The target is the XRCC1_N domain-containing protein from Schistosoma.

Target sequence: MPHKLPFRVVYVSSQDEHFPATELNHHHPGTKGWISTRFCSYPQQLILSLEAKASFRKIQLLCHQYLIASKIEFFVGDTPDDEMEHFKNARYTRLGYVALSDNQATEYKARELKSVHIDASGSYIQLFLYKNHPNNLNLYSQVGIVAINLIGDFIDKNGQSDSDDSPVGLFRYVILF

Starting binder, a minibinder of 73 residues: MTSKEFAIELFDEGFDGEKEFLELVEKSNVKLKLEGDDGKVVLISIENPDGDPDYYRIEIDEEEKEKVKELIK

Backbone model:
Amino acid sequence: MPHKLPFRVVYVSSQDEHFPATELNHHHPGTKGWISTRFCSYPQQLILSLEAKASFRKIQLLCHQYLIASKIEFFVGDTPDDEMEHFKNARYTRLGYVALSDNQATEYKARELKSVHIDASGSYIQLFLYKNHPNNLNLYSQVGIVAINLIGDFIDKNGQSDSDDSPVGLFRYVILF
Amino acid sequence: MTSKEFAIELFDEGFDGEKEFLELVEKSNVKLKLEGDDGKVVLISIENPDGDPDYYRIEIDEEEKEKVKELIK
């Protein structure tokens, strides 16, 4: 059965002092999310590490109100059997991208809840966040993400790996391009 | 329920199915409004004791739009 998969951030290209990428590792009432450094270069990058190989069904994002990437590109990573397990040794396969709303219609008051259907396996998820949507609240050309969920199942290493019993909700799927 | 608590609950359910989302909305005192040119954006608003509401938005498909309309009061 697909469920929320624990992860930790193992790489971030930049972070604001008060909004480090470790904010994404878990949710609690004080969670503020991650924000890139001011006037960062693009794309920004995050790499999420799972404790074991997993079969992924969904990536879910809670978006920032106005520090919004124009698009996010997703990759799945897995380390070859003949290499030491590490995110730098992983080989990344492109899954696609999503475009994010500029949020102008809500006067930058709402946070978008974005759910992305995927079908891939690996031990890492890599995100590239592209240049922010322009707006007059994002004074320093930053991007951020408030929260990330990974949904799927861990794969048994002794050949009992399967992801075939996953119930797939029909609500709010976005097809990656 | 606070907006943080609602967002955490919604995120913990994982947006997995229409049923789980609808159940969470029914347990909550949140307000829903359909927006966007084609009515395919759900705006969720939650009042805060500090005055300013918190808002979340979700894009939905045409089939989901009809179900969301039944929750709007």

No laboratory measurement supports anything said here about structure or binding; every pose and every outcome is computed.

## Positions 14 and 21

What happens when G14->R, near the end of the binder's helix 1, is joined by F21->E, on helix 2?

Result: The design is far more likely to bind, by the model, and both swaps are carried forward. G14 only grazes the target's Q60. R14 makes a backbone hydrogen bond to Q60 and packs against the target's L113 and S115, probably because arginine has a long side chain where glycine has none. At 21, F packs on the target's F171, while E hydrogen-bonds to its H27. The whole pose shifts too, so the gain can't be assigned to either swap.

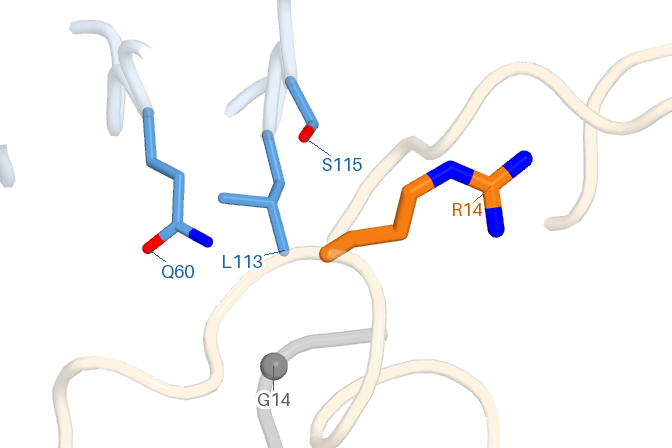
G14->R with the target's Q60, L113 and S115 in blue; the old side chain is gray, the new one orange, and the old binder is laid onto the new pose. Each close-up shows one of several predicted models, with close polar atoms joined by dashes; the discussion ignores those that don't recur across predictions.

## Positions 18 and 25

Does the working design change if E18->Q, in the loop after helix 1, is made together with V25->I, on helix 2?

Result: Computed binding goes up, and the working design now includes both swaps. E18 forms a salt bridge with the target's K4 and lies against its H27 and N149. Q18 gives up that salt bridge and hydrogen-bonds to N149 instead. Glutamine is polar but uncharged, which may suit this spot better. Neither V25 nor I25 has a steady target contact, so the visible change is at 18, though the trial doesn't separate the two.

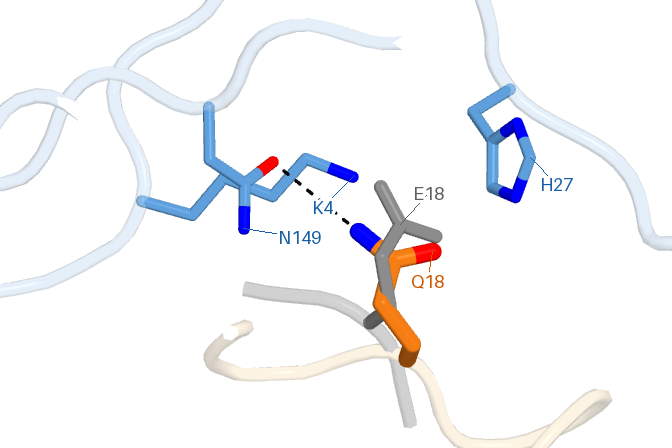
E18->Q beside the target's K4, H27 and N149.

## Positions 43 and 56

How does the design respond to L43->D, on strand 2, and Y56->W, on strand 3?

Result: It is far less likely to bind, by the model, so the working design stays as it was. Y56 packs on the target's L62 and L113. W56 loses both and only skims A110 and R111, so a larger aromatic ring doesn't automatically keep the old contacts. L43 sits at the fringe of the target's T106 and A110, and D43 stays just as marginal, near T106 alone. The loss at 56 is the clearer one, but the swaps came together and the blame may be shared.

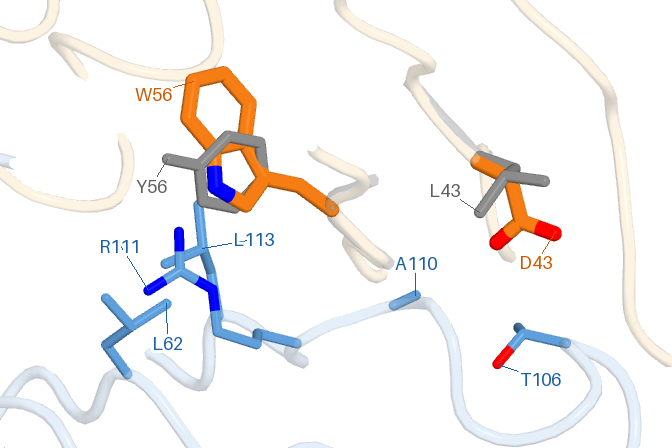
Y56->W and L43->D with the target's L62, T106, A110, R111 and L113.

## Positions 26 and 59

Can the design take E26->K, on helix 2, along with E59->P, on strand 3?

Result: Computed binding goes down by a large margin, and neither swap is kept. E59 forms a salt bridge with the target's K114, although it also sits near the like-charged E112. P59 touches only E112. Proline carries no charge, so it can't replace the salt bridge, a likely part of the loss. Position 26 has no steady target contact before or after.

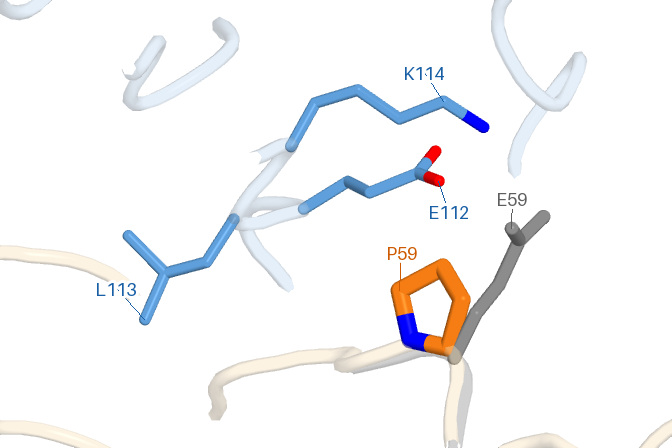
E59->P with the target's E112, L113 and K114.

## Positions 14 and 15

What if R14->S, on helix 1, is combined with F15->H, in the loop that follows?

Result: By the model, this design is far less likely to bind; the working design keeps R14 and F15. F15 packs on a broad patch of the target: Q60, L62, L113, A147, I148 and N149. H15 leaves all of it and rests on M1. S14 loses R14's contacts with Q60, L113 and S115 and ends up loosely near P2 and H3. Histidine is more polar than phenylalanine, so it probably suits the greasy part of that patch less well. The two swaps can't be told apart.

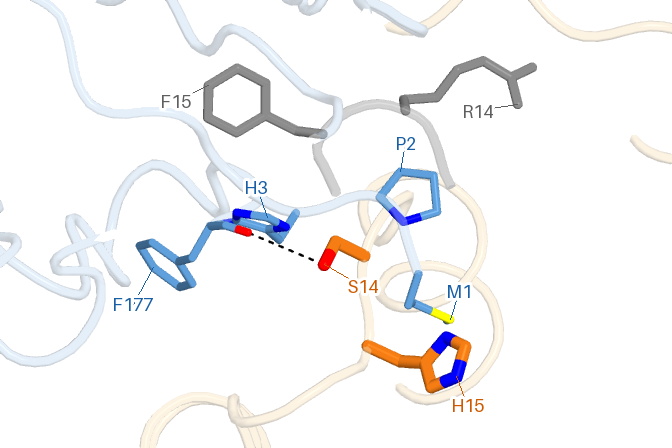
F15->H and R14->S with the target's M1, P2, H3 and F177, the old binder laid onto the new pose.

## Positions 42 and 59

And if E59->P is made with a different partner, V42->I on strand 2?

Result: Once more the design is far less likely to bind, by the model, and the working design is unchanged. The contacts tell the same story as before: E59's salt bridge with the target's K114 disappears, and P59 rests on E112 only. Position 42 has no steady target contact with either side chain. Two different partners with the same outcome make E59->P the likelier cause, though it is never tried alone.

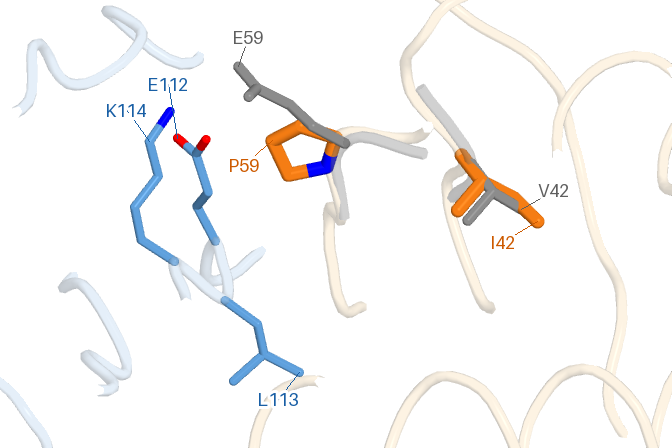
E59->P and V42->I with the target's E112, L113 and K114.

## Positions 14 and 35

Where does computed binding go when R14->Q, on helix 1, is paired with E35->I, on strand 1?

Result: It holds about level, and the working design is left as it was. Q14 keeps the packing on the target's L113 but loses the contact with S115 and the backbone hydrogen bond to Q60. Glutamine is long enough to go on covering L113, which may be why little is lost. Position 35 stays at the margin, near T106. Elsewhere, the binder's R57 trades its salt bridge with the target's E112 for hydrogen bonds to S101 and N103.

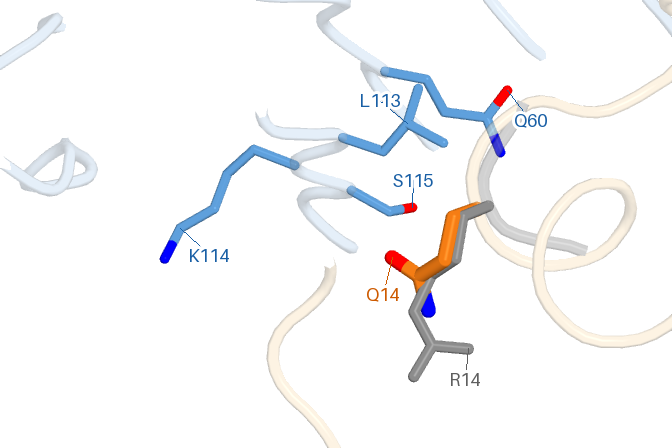
R14->Q with the target's Q60, L113, K114 and S115.

## Positions 14 and 21 again

What follows from R14->G, which restores the original residue on helix 1, plus E21->I on helix 2?

Result: The design becomes far less likely to bind, by the model, and both swaps are dropped. G14 is back to grazing the target's Q60, without R14's packing on L113 and S115. E21 hydrogen-bonds to the target's H27 and packs on P29, whereas I21 makes no steady contact. Isoleucine's side chain can't form a hydrogen bond, and here it brings no packing in exchange. Both positions lose something, so the fault can't be pinned on one.

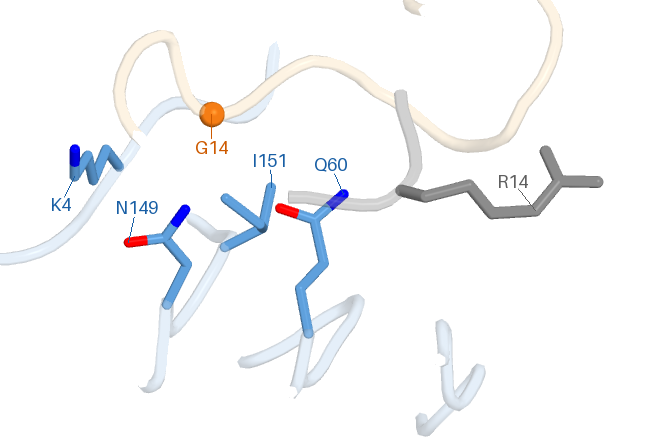
R14->G with the target's K4, Q60, N149 and I151, the old binder laid onto the new pose.

## Positions 57 and 59

Do R57->Y and E59->D, two swaps on strand 3, help or hurt?

Result: Computed binding goes down, though less steeply than in the worst trials, and the working design keeps R57 and E59. Y57 loses the salt bridge with the target's E112 but adds packing on T106, and its backbone hydrogen bonds with R111 and L113 remain. D59 still forms the salt bridge with K114 and still sits near E112. With so much preserved, the contacts don't clearly explain the drop.

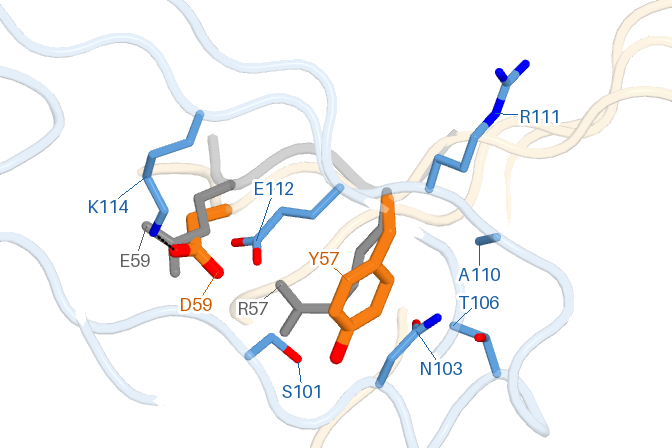
R57->Y and E59->D with the target's S101, N103, T106, A110, R111, E112 and K114.

## Positions 21 and 55

Is anything gained from E21->W, on helix 2, together with Y55->H, on strand 3?

Result: Yes, the design is more likely to bind, by the model, and both swaps join the working design. E21 has a hydrogen bond to the target's H27 and packing on P29. W21 spreads over H27, H28, P29, T31 and L62, and tryptophan's large aromatic side chain is a plausible reason for the gain. H55 keeps all of Y55's contacts: packing on K109 and A110, and backbone pairing with R111. That points to W21, without proving it.

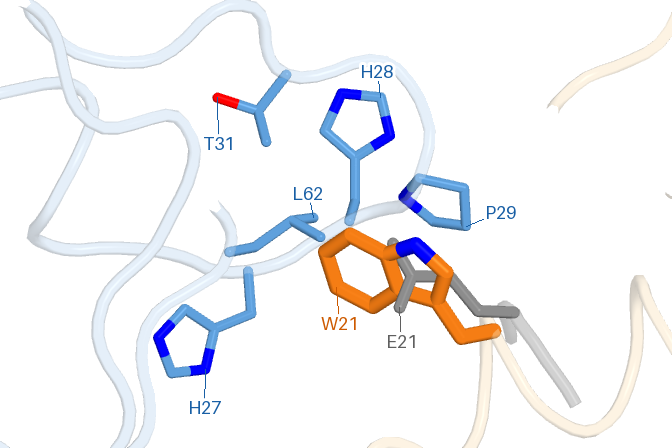
E21->W with the target's H27, H28, P29, T31 and L62.

## Positions 20 and 59

How does the new working design fare with E20->L, on helix 2, and E59->I, on strand 3?

Result: It is far less likely to bind, by the model, and the working design stands. The variant has no trustworthy placement on the target, so its new contacts can't be read. What is at stake is clear enough: E20 packs on the target's P29, and E59 forms the salt bridge with K114. Isoleucine, being uncharged, couldn't keep that salt bridge, which may contribute.

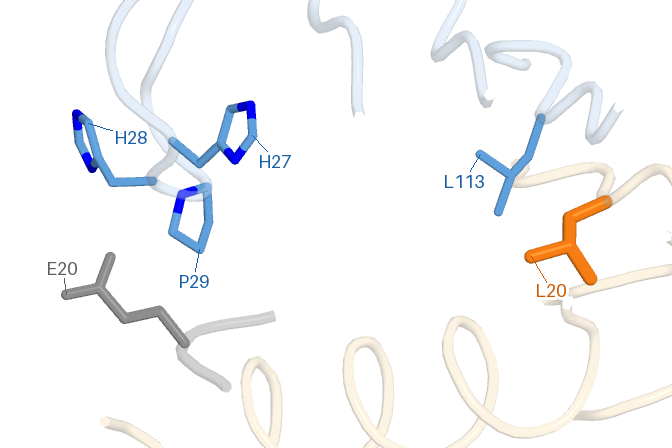
E20->L with the target's H27, H28, P29 and L113, the variant laid onto the earlier design's pose.

## Positions 18 and 56

Can Q18->L, in the loop, and Y56->E, on strand 3, be absorbed?

Result: Computed binding goes down sharply, so Q18 and Y56 stay. Q18 hydrogen-bonds to the target's H27 and N149; L18 packs on K4 and H27 but has no polar group in its side chain to restore those bonds. Y56 packs on the target's L62, while E56 turns to a salt bridge with R111. That new salt bridge evidently doesn't rescue the pair, and the trial can't say which swap costs more.

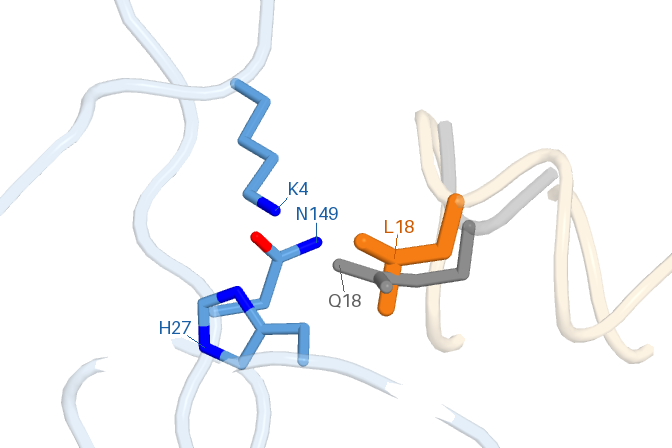
Q18->L with the target's K4, H27 and N149.

## Positions 11 and 20

What does F11->M, on helix 1, do in company with E20->L, on helix 2?

Result: Very little: computed binding is about the same, and neither swap is adopted. M11 packs on the target's L113 just as F11 does, which fits one greasy side chain standing in for another. L20 keeps P29 and adds H28. Since E20->L is tolerated here, the heavy loss when it was paired with E59->I more likely comes from position 59.

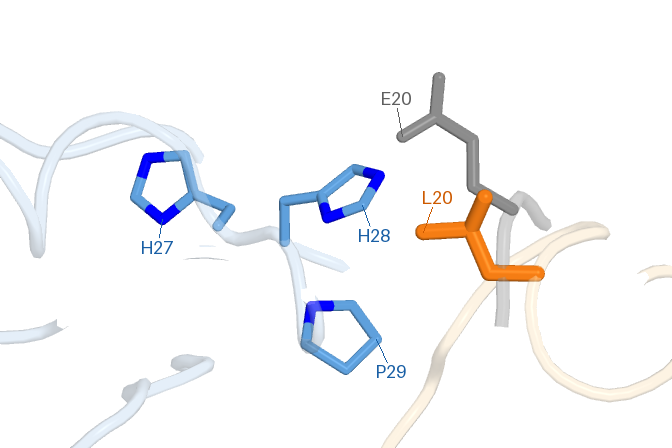
E20->L with the target's H27, H28 and P29.

## Positions 16 and 43

Does it matter if D16->N, in the loop, and L43->V, on strand 2, are made together?

Result: Hardly, as the design is about as likely to bind, by the model, and the working design is unchanged. D16 has a salt bridge with the target's K58; N16 replaces it with a hydrogen bond. The hydrogen bonds to Q60 and N149 and the packing on I151 all survive. Asparagine is close to aspartate in size and still polar, which probably explains the tolerance. V43, like L43, stays on the fringe near T106.

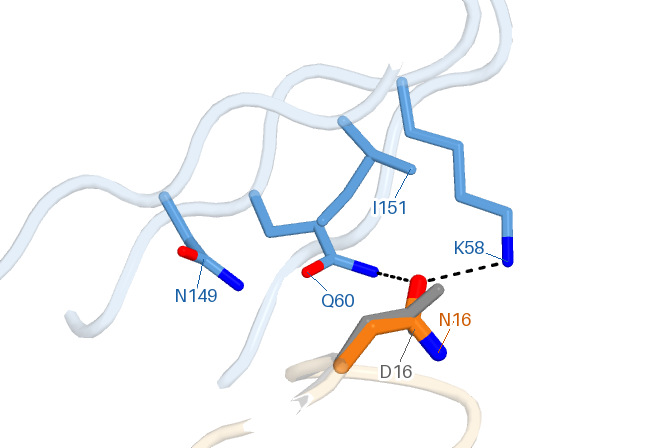
D16->N with the target's K58, Q60, N149 and I151.

## Positions 55 and 57

What if H55->Y, which brings back the original residue, is made alongside R57->A, both on strand 3?

Result: No real change in computed binding, and the working design keeps H55 and R57. Y55 makes the same contacts as H55. A57 loses the salt bridge with the target's E112 but retains the backbone hydrogen bonds with R111 and L113. Those bonds don't depend on the side chain, a likely reason that so small a residue is accepted.

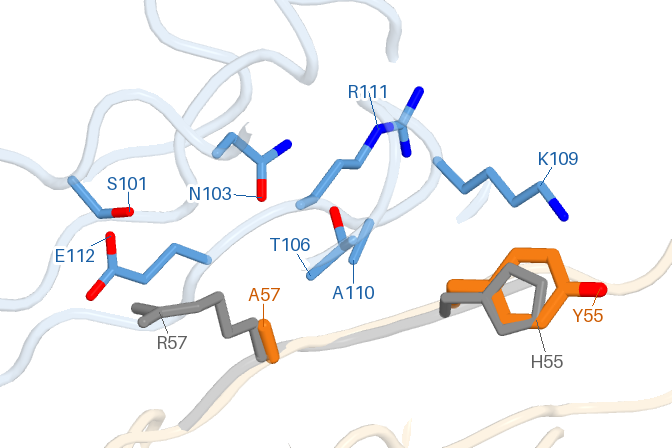
R57->A and H55->Y with the target's S101, N103, T106, K109, A110, R111 and E112.

## Positions 13 and 15

Would E13->Y, on helix 1, with F15->W, in the loop, shift the balance?

Result: The model sees the design as about equally likely to bind, so the swaps are not taken up. Y13 loses the salt bridge with the target's K58 and the backbone hydrogen bond to Q60, keeping only the one to K58. W15 holds F15's contacts with Q60, L113, A147 and N149 and adds L61, L62 and I148. The wider aromatic packing may offset the losses at 13, but the pair can't confirm it.

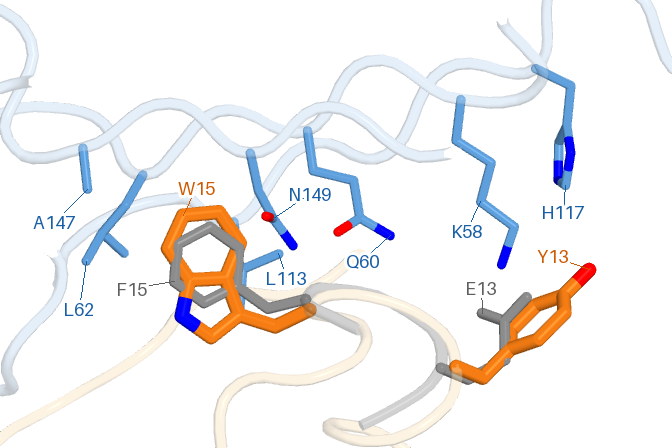
F15->W and E13->Y with the target's K58, Q60, L62, L113, H117, A147 and N149.

## Positions 43 and 56 again

Finally, how do L43->R, on strand 2, and Y56->H, on strand 3, turn out?

Result: The design is less likely to bind, by the model, and the working design stays put. H56 still packs on the target's L62, and R43 gains packing on T106, where L43 only brushes past. On contacts alone this looks harmless, so they don't explain the drop.

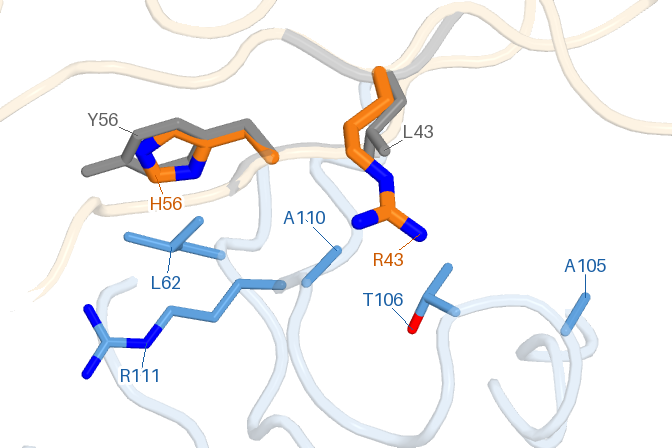
Y56->H and L43->R with the target's L62, A105, T106, A110 and R111.

## The final design

The best design overall is the one in place since E21->W and Y55->H. It differs from the start by G14->R, E18->Q, F21->W, V25->I and Y55->H, and is far more likely to bind than the start, by the model.

Final sequence: MTSKEFAIELFDERFDGQKEWLELIEKSNVKLKLEGDDGKVVLISIENPDGDPDHYRIEIDEEEKEKVKELIK

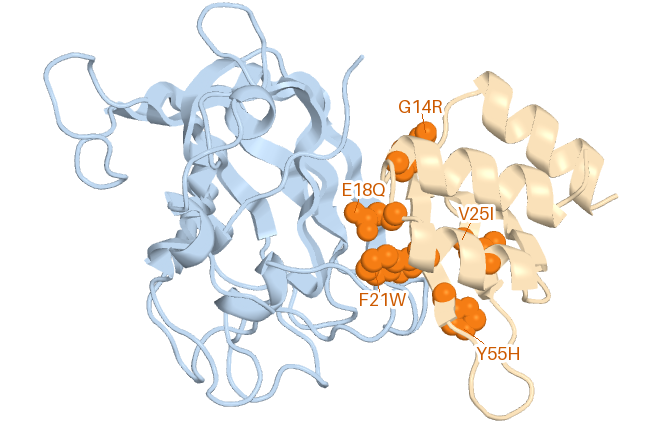
The whole final complex, with the target in pale blue, the binder in pale orange, and the side chains that differ from the start as orange spheres.

## What this target wants from a binder

The predictions favor a large aromatic residue at 15, against the target's L113, A147 and their neighbors: F serves, W is tolerated, and H falls in a trial that also changes 14. At 14 they favor a long polar side chain that covers L113. R does best and Q holds level, while G and S appear only in losing pairs.

Facing the target's H27 to T31 loop, W at 21 has the strongest support, with I the one to avoid. At 18, neutral, polar Q is favored over charged E, and greasy L looks risky.

On strand 3, E59 deserves the most protection. P fails with two different partners, I fails as well, and even D goes with a decline. Y56 should also stay, since W, E and H all sit in weaker designs, though never alone. Backbone pairing with the target's R111 and L113 runs alongside, and the side chains there have more freedom: H or Y at 55, and R or A at 57, though Y57 appears in a weaker pair.

Other positions look forgiving in the pairs tried: M at 11, Y at 13, N at 16 and L at 20. At the fringe, V at 43 is tolerated, while D and R there come only with losses that position 56 may share.